Design review of a minibinder against the Carboxydothermus anti-sigma F factor antagonist

The starting design was a 63-residue minibinder that laid two helices against a mostly helical face of the anti-sigma F factor antagonist from Carboxydothermus. All structures, and all judgments of whether binding rose, fell or held, were computed rather than measured.

Target sequence: MEKEVKNKVLFVRITGEVDLKEADRLRREVDEIIENYPVKDIVFNLKNVDFIDSSGLGVILGRFKKIRSLGGRVYLASTNEKIKKILELSGFFRIMKGISREEEVWEEKAYEA

Starting design: MSEKDKRILEIIQELQRRIEEIFEVMVELASSGESSEIIDEIWDELEEIYQVLVQLALKLVSQ

Backbone model:
């Protein structure tokens, strides 16, 4: 898992399977960055995610709650077709923005301004 | 798609609409200065619906 903060956007690049153990790690590490750096928005880059279960989806939702309380938005980037279908059917795109590449967040923020 | 899968998809679509409605209300109340306790209670309702949606979605994707 790779993390980067740039212009108040936290990029979280996840690789592999997001099961219970990785979901707990994801939760702790993302929360630590939000507490210690100026973060308003999050991009979850899911390009290399092959599997996600309810624990992983729950962590993403919990971070959405936290980011929304700060007035920010959550973006879900680069999903493969299986992950995209899970996110679509579970309603994540109803409240979070899907983008094709993480760099598109800058286009979304420019429109916001 | 089976008849069972069609029924599951209909429930998913109804719950997705419910999520949007609950989220819109929550955002409106938060903007108007509603207490954090009430906002958290609405979040609890939203999370419960998401738990159902996640289970149904995983079921449809895995056969």
């Amino acid at each position: 898992m790779e993390k980067e903060v740039k212009n108040k956007v936290l990029f979280v690049r996840i690789t592999g399977e997001v099961d219970l153990k990785e979901a707990d790690r994801l939760r702790r590490e993302v929360d630590e960055i939000i507490e210690n750096y100026p973060v308003k928005d999050i991009v979850f880059n899911l390009k290399n995610v092959d599997f996600i279960d309810s624990s992983g989806l729950g962590v993403i939702l919990g971070r959405f709650k936290k980011i929304r309380s700060l007035g920010g938005r959550v973006y879900l980037a680069s999903t493969n077709e299986k992950i995209k279908k899970i996110l679509e059917l579970s309603g994540f795109f109803r409240i979070m923005k899907g983008i094709s590449r993480e760099e598109e967040v800058w286009e979304e923020k420019a429109y916001e301004a | 798609m089976s008849e069972k899968d069609k029924r599951i998809l209909e429930i998913i679509q109804e719950l997705q609409r419910r999520i949007e409605e609950i989220f819109e209300v929550m955002v409106e109340l938060a903007s108007s200065g509603e207490s954090s306790e009430i906002i958290d209670e609405i979040w609890d309702e939203l999370e419960e619906i998401y738990q159902v949606l996640v289970q149904l979605a995983l079921k449809l994707v895995s056969q």

On the binder's first helix, Ile12 rested on target Leu89, and Gln16 hydrogen-bonded to target Arg94 and the backbone of Glu88 and Leu89. Binder Glu20 formed a salt bridge with that arginine, while Phe23 met target Phe64 and Ile95. The second helix ran from Asp40 and Trp43, beside target Lys65, through Tyr50, among target Leu61, Gly91, Phe92 and Ile95, to Val61, against target Lys82, Lys85 and Ile86. Each round applied one or more swaps to the reference, the best design up to that point.

Round 1. With Gln16Tyr, Val27Tyr, Asp40Gln and Leu60Phe, the binder was predicted to bind far less readily. In the reference, Gln16 supplied hydrogen bonds, Val27 grazed target Arg68, Asp40 paired with target Lys65 and Leu60 lay on target Leu89. The variant could not be placed reliably, so lost polar contacts and added aromatic bulk both remained possible causes.

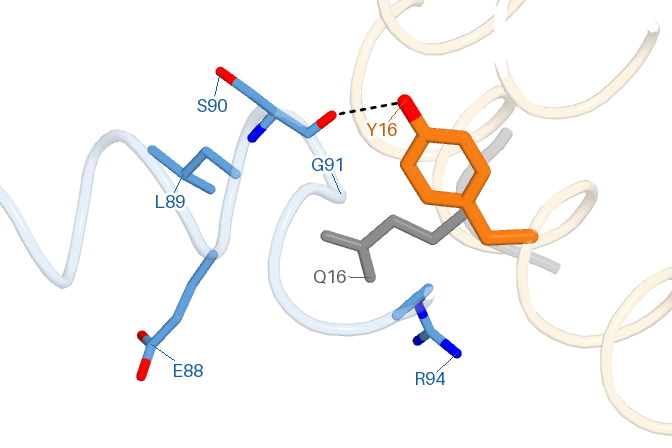
Gln16Tyr beside target Glu88, Leu89 and Arg94, with the old side chain in gray, the new one in orange and target residues in blue. Here and below, any dashes link polar atoms that lie close in one sampled model; the text counts only contacts that most of the models share.

Round 2. Carrying Val61Lys, the design was modelled as a much weaker binder than the reference. Valine had touched target Lys82, Lys85 and Ile86; lysine exchanged Lys82 for Leu89, and binder Phe23 picked up target Arg68. A positive charge so near the target's lysines was plausibly unfavorable.

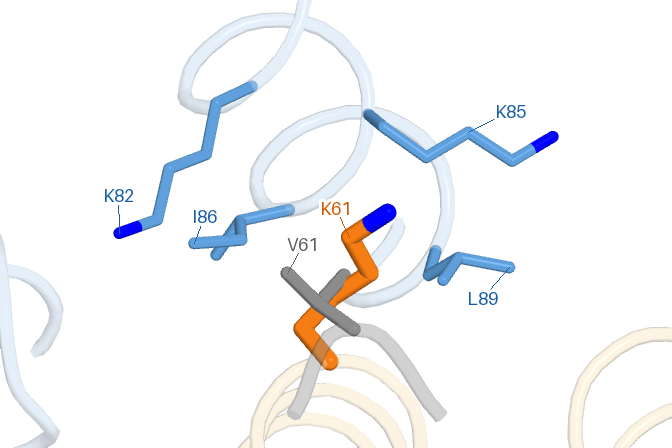
Val61Lys with target Lys82, Lys85, Ile86 and Leu89.

Round 3. In this binder, Ile12Gly sharply reduced predicted binding. Glycine lost the isoleucine's contact with target Leu89, although binder Gln16 gained one with target Gly91. The swap probably cost hydrophobic packing, and glycine's flexibility may also have loosened the helix.

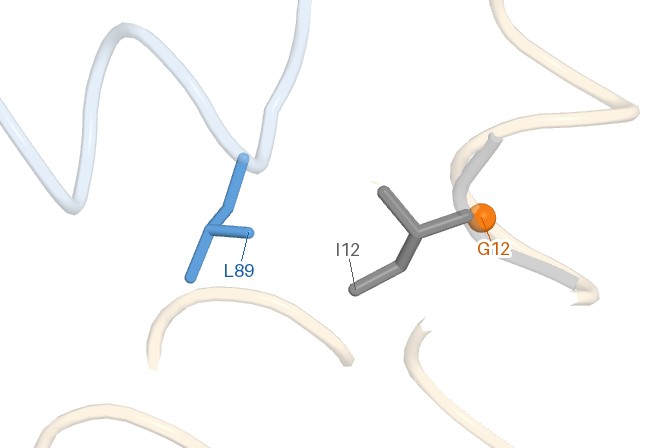
Ile12Gly next to target Leu89.

Round 4. Given Trp43Ser, Glu47Tyr, Tyr50Thr and Leu58Asp, the variant was expected to fall far short of the reference. Trp43 had covered target Phe64 and Lys65, Glu47 had skimmed target Leu61 and Lys65, Tyr50 had occupied the patch around target Phe92, and Leu58 had met target Ile86. No dependable complex emerged. Removing so much nonpolar surface was a likely cause, though no single swap could be blamed.

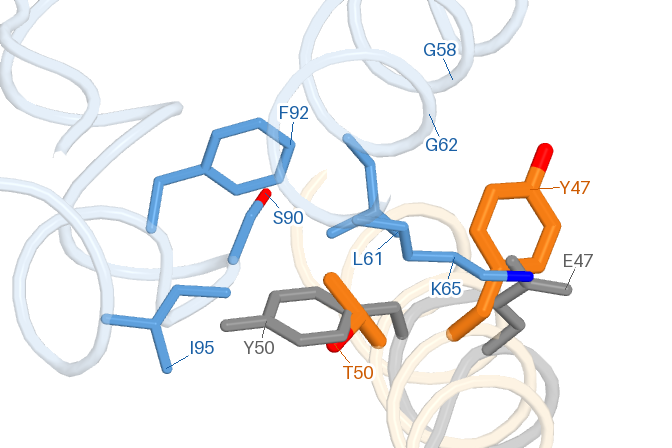
Tyr50Thr and Glu47Tyr with target Leu61, Lys65, Phe92 and Ile95.

Round 5. After Gln16Glu, the binder was computed to engage the target far less readily. The glutamine had hydrogen-bonded to target Arg94 and the backbone of Glu88 and Leu89; how the variant sat was uncertain. Glutamate is similar in size but cannot donate hydrogen bonds, which suggested that the amide's donor role mattered more than a negative charge near the arginine.

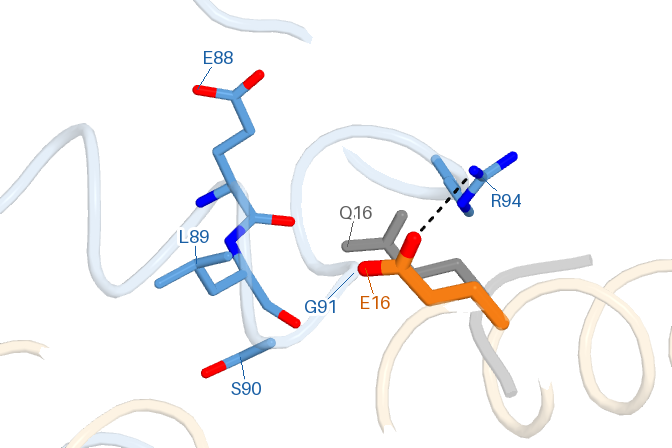
Gln16Glu with target Glu88, Leu89, Gly91 and Arg94.

Round 6. Carrying Ile12Val, Glu20Leu, Asp40Met and Leu53Ala, the design was predicted to be a far weaker binder. The swaps shortened the side chains facing target Leu89 and Ser90 and removed the acidic partners of target Arg94 and Lys65. The variant had no trustworthy placement, and these effects could not be separated.

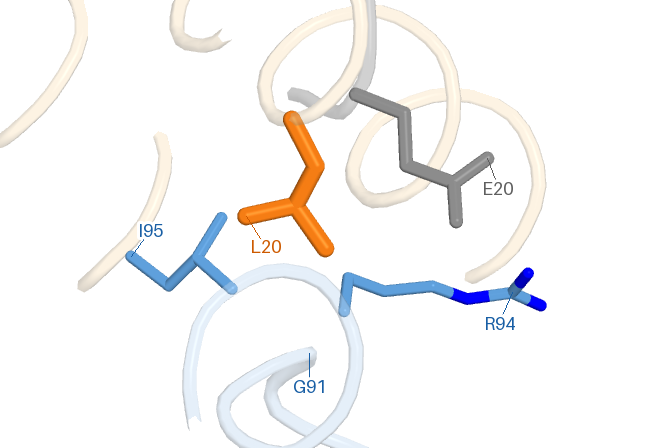
Glu20Leu, overlaid on the reference pose, with target Gly91, Arg94 and Ile95.

Round 7. Ala57Leu alone greatly reduced modelled binding. Alanine had sat against target Leu89 and Ser90, whereas the leucine variant found no convincing fit. The helix probably passed too close to the target here to admit a larger side chain.

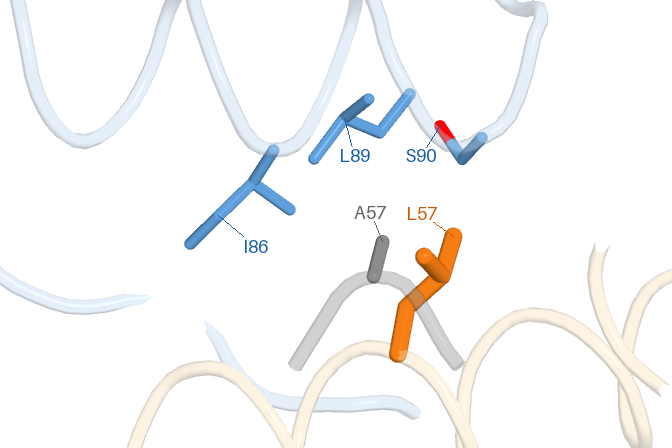
Ala57Leu with target Ile86, Leu89 and Ser90.

Round 8. Given Ile12Met, Leu53Phe, Val54Phe and Ala57Met, the variant was expected to trail the reference by a wide margin. Binder Ile12, Leu53 and Ala57 had lined the target's Leu89–Ser90 stretch, and Val54 had met target Ser54 and Leu57. The new contacts could not be established, but crowding by longer or bulkier side chains would agree with round 7.

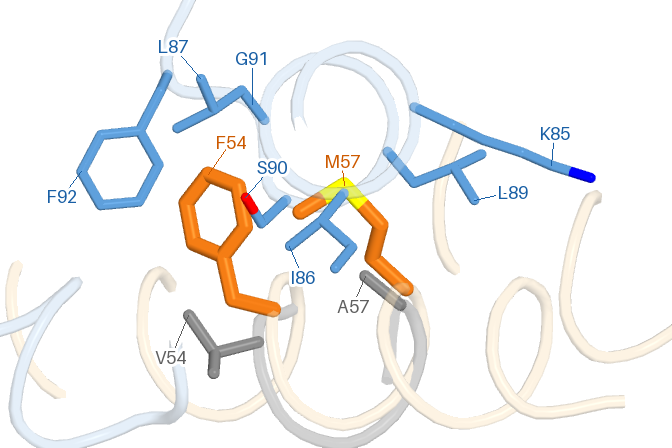
Val54Phe and Ala57Met, overlaid on the reference pose, with target Ile86, Leu89, Ser90 and Phe92.

Round 9. With Trp43Phe, Tyr50Leu, Leu60Arg and Val61Asp, the binder was predicted to bind much less readily. The swaps shrank the side chains facing target Phe64 and Phe92, and put charges where nonpolar residues had met target Leu89 and Ile86. Either change could have hurt, and no reliable bound structure was available to distinguish them.

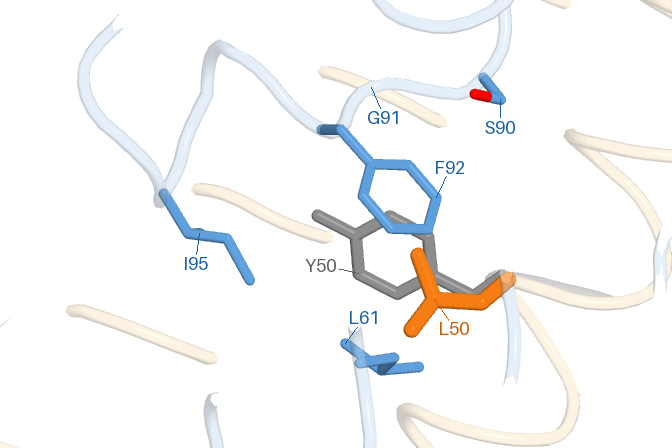
Tyr50Leu, overlaid on the reference pose, with target Leu61, Gly91, Phe92 and Ile95.

Round 10. Carrying Ile42Ala, the design was modelled as a stronger binder and became the reference. Neither residue at this second-helix position made lasting contact with the target, but binder Glu47 gained a salt bridge with target Lys65. The benefit was presumably indirect, perhaps through alanine's preference for helices or a small shift in packing.

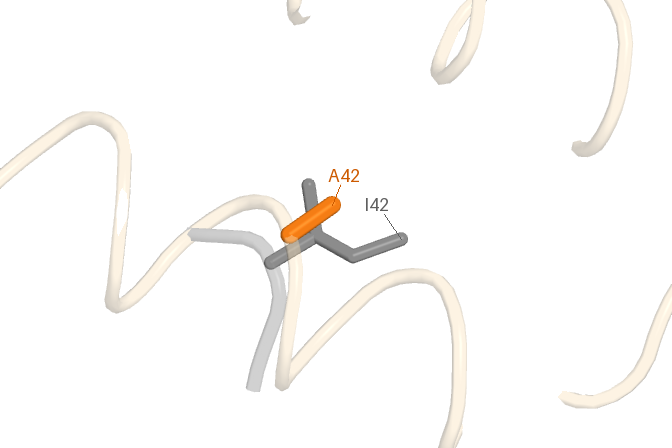
Ile42Ala, with no target residue near enough to be drawn.

Round 11. In this binder, Leu53Met lowered predicted binding steeply. Both side chains touched target Ser90, but binder Gln16 lost its hydrogen bond to target Arg94, and Phe23 left target Phe64. The longer, more flexible methionine may have disturbed how the first helix was seated.

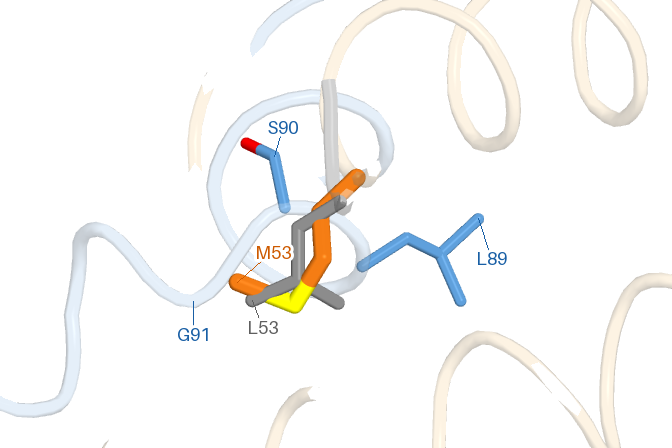
Leu53Met with target Leu89, Ser90 and Gly91.

Round 12. Given Leu58Phe, the variant was expected to surpass the reference, and the swap was kept alongside Ile42Ala. Leucine had reached only target Ile86, whereas the ring also spanned target Asp53, Ser54 and Leu57. Binder Trp43 gained target Arg68, and Val61 lost target Lys82. The phenylalanine appeared to cover surface that leucine had left open.

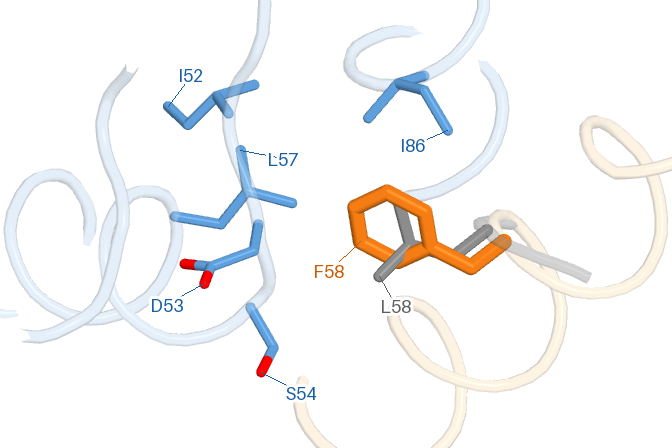
Leu58Phe with target Asp53, Ser54, Leu57 and Ile86.

Round 13. After Tyr50Val, the binder was computed to bind about as before, and the reference stood. Valine kept target Leu61 and Phe92 but gave up Ser90, Ile95 and Gly91, including the backbone hydrogen bond. Binder Gln16 and Ala57 also lost target Gly91 and Ser90, respectively. New contacts from binder Ile19 to target Gly91 and from Glu47 to target Leu61 may have compensated.

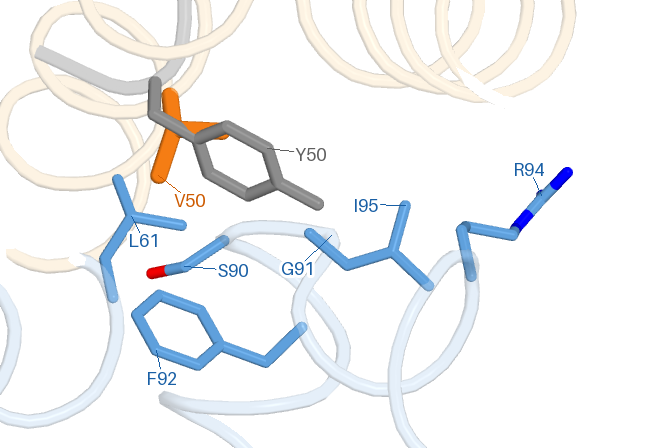
Tyr50Val with target Leu61, Gly91, Phe92 and Ile95.

Round 14. Carrying Ile19Val, Glu20Thr, Ser36Thr and Val54Ile, the design was predicted to be a stronger binder, and all four swaps entered the reference. Ile54 retained target Ser54 and Leu57 and extended to Phe92, while Thr20 replaced the salt bridge to target Arg94 with a hydrogen bond. Binder position 19 still only brushed target Arg94 and Ile95, and position 36 stayed off the interface. Fuller hydrophobic packing was a reasonable explanation, but no swap was tested alone.

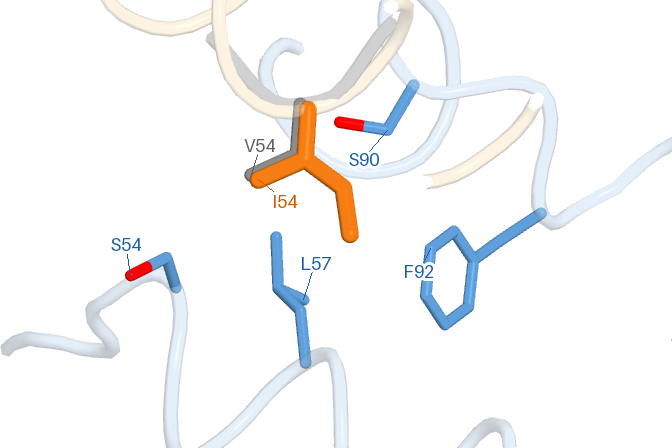
Val54Ile with target Ser54, Leu57, Ser90 and Phe92.

Round 15. In this binder, Val61Leu left modelled binding essentially unaltered and was not adopted. Leucine kept target Lys85 and Ile86 and added Leu89. Lysine had touched the same residues in round 2, which suggested that its charge, more than its size, had been the problem.

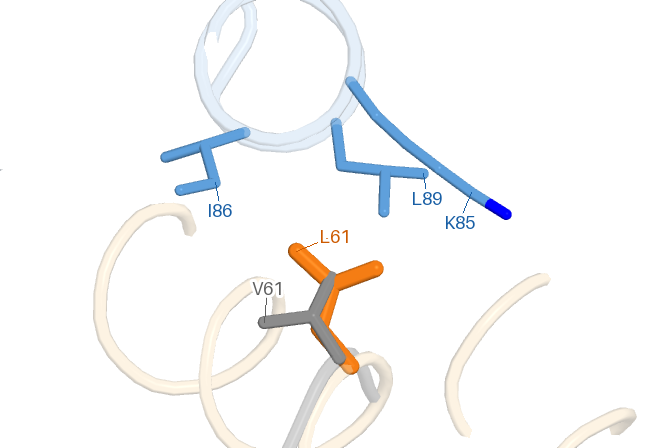
Val61Leu with target Lys85, Ile86 and Leu89.

Round 16. Given Val27Glu, Glu34Ser, Tyr50Val and Gln51Gly, the variant was expected to roughly equal the reference, which was retained. Glu27 turned a glancing contact with target Arg68 into a salt bridge, while Val50 again held only target Leu61 and Phe92. Binder positions 34, in the loop, and 51 had no persistent target contact before or after. Gln16 stopped packing against target Gly91 and Arg94, and Phe23 against target Arg68, so gains and losses may have cancelled.

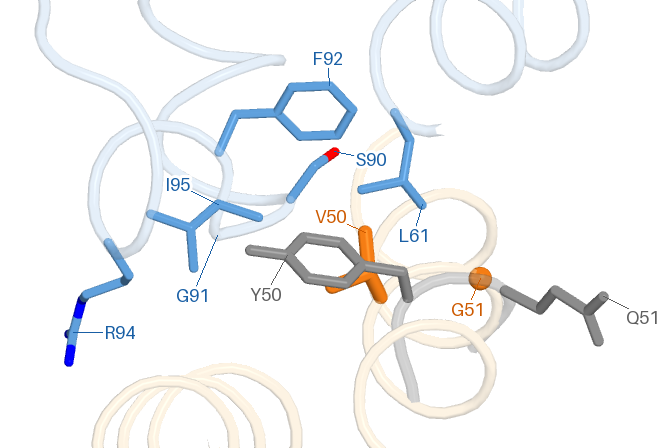
Tyr50Val and Gln51Gly with target Leu61, Gly91, Phe92 and Ile95.

The best design came from round 14 and carried Ile19Val, Glu20Thr, Ser36Thr, Ile42Ala, Val54Ile and Leu58Phe. It was predicted to bind far better than the start, and its interface was modelled with confidence.

Final design: MSEKDKRILEIIQELQRRVTEIFEVMVELASSGESTEIIDEAWDELEEIYQVLIQLAFKLVSQ

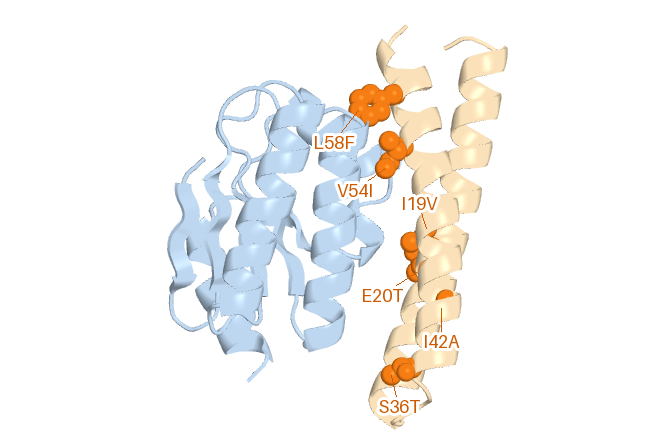
The whole final complex, with the target in pale blue, the binder in pale orange and side chains that differ from the start as orange spheres.

The predictions favored a closely fitted nonpolar face with a polar anchor at binder Gln16, whose amide bonded to the target backbone. Around target Leu89 and Ser90, they favored keeping binder Ile12, Leu53 and a small Ala57. Extra bulk suited the surface near target Ser54 and Leu57, with an aromatic ring at binder position 58 and, less certainly, isoleucine at 54. Binder position 61 accepted valine or leucine, 50 accepted tyrosine or valine, and 20 could meet target Arg94 without a charge. Alanine at binder position 42 helped from outside the interface, accompanied by a salt bridge from Glu47 to target Lys65. Binder Phe23 and Trp43 covered target Phe64, and Leu60 covered target Leu89, though none was varied alone. On the binder, the predictions argued against glycine at 12, glutamate at 16, methionine at 53, added bulk at 57 and lysine at 61.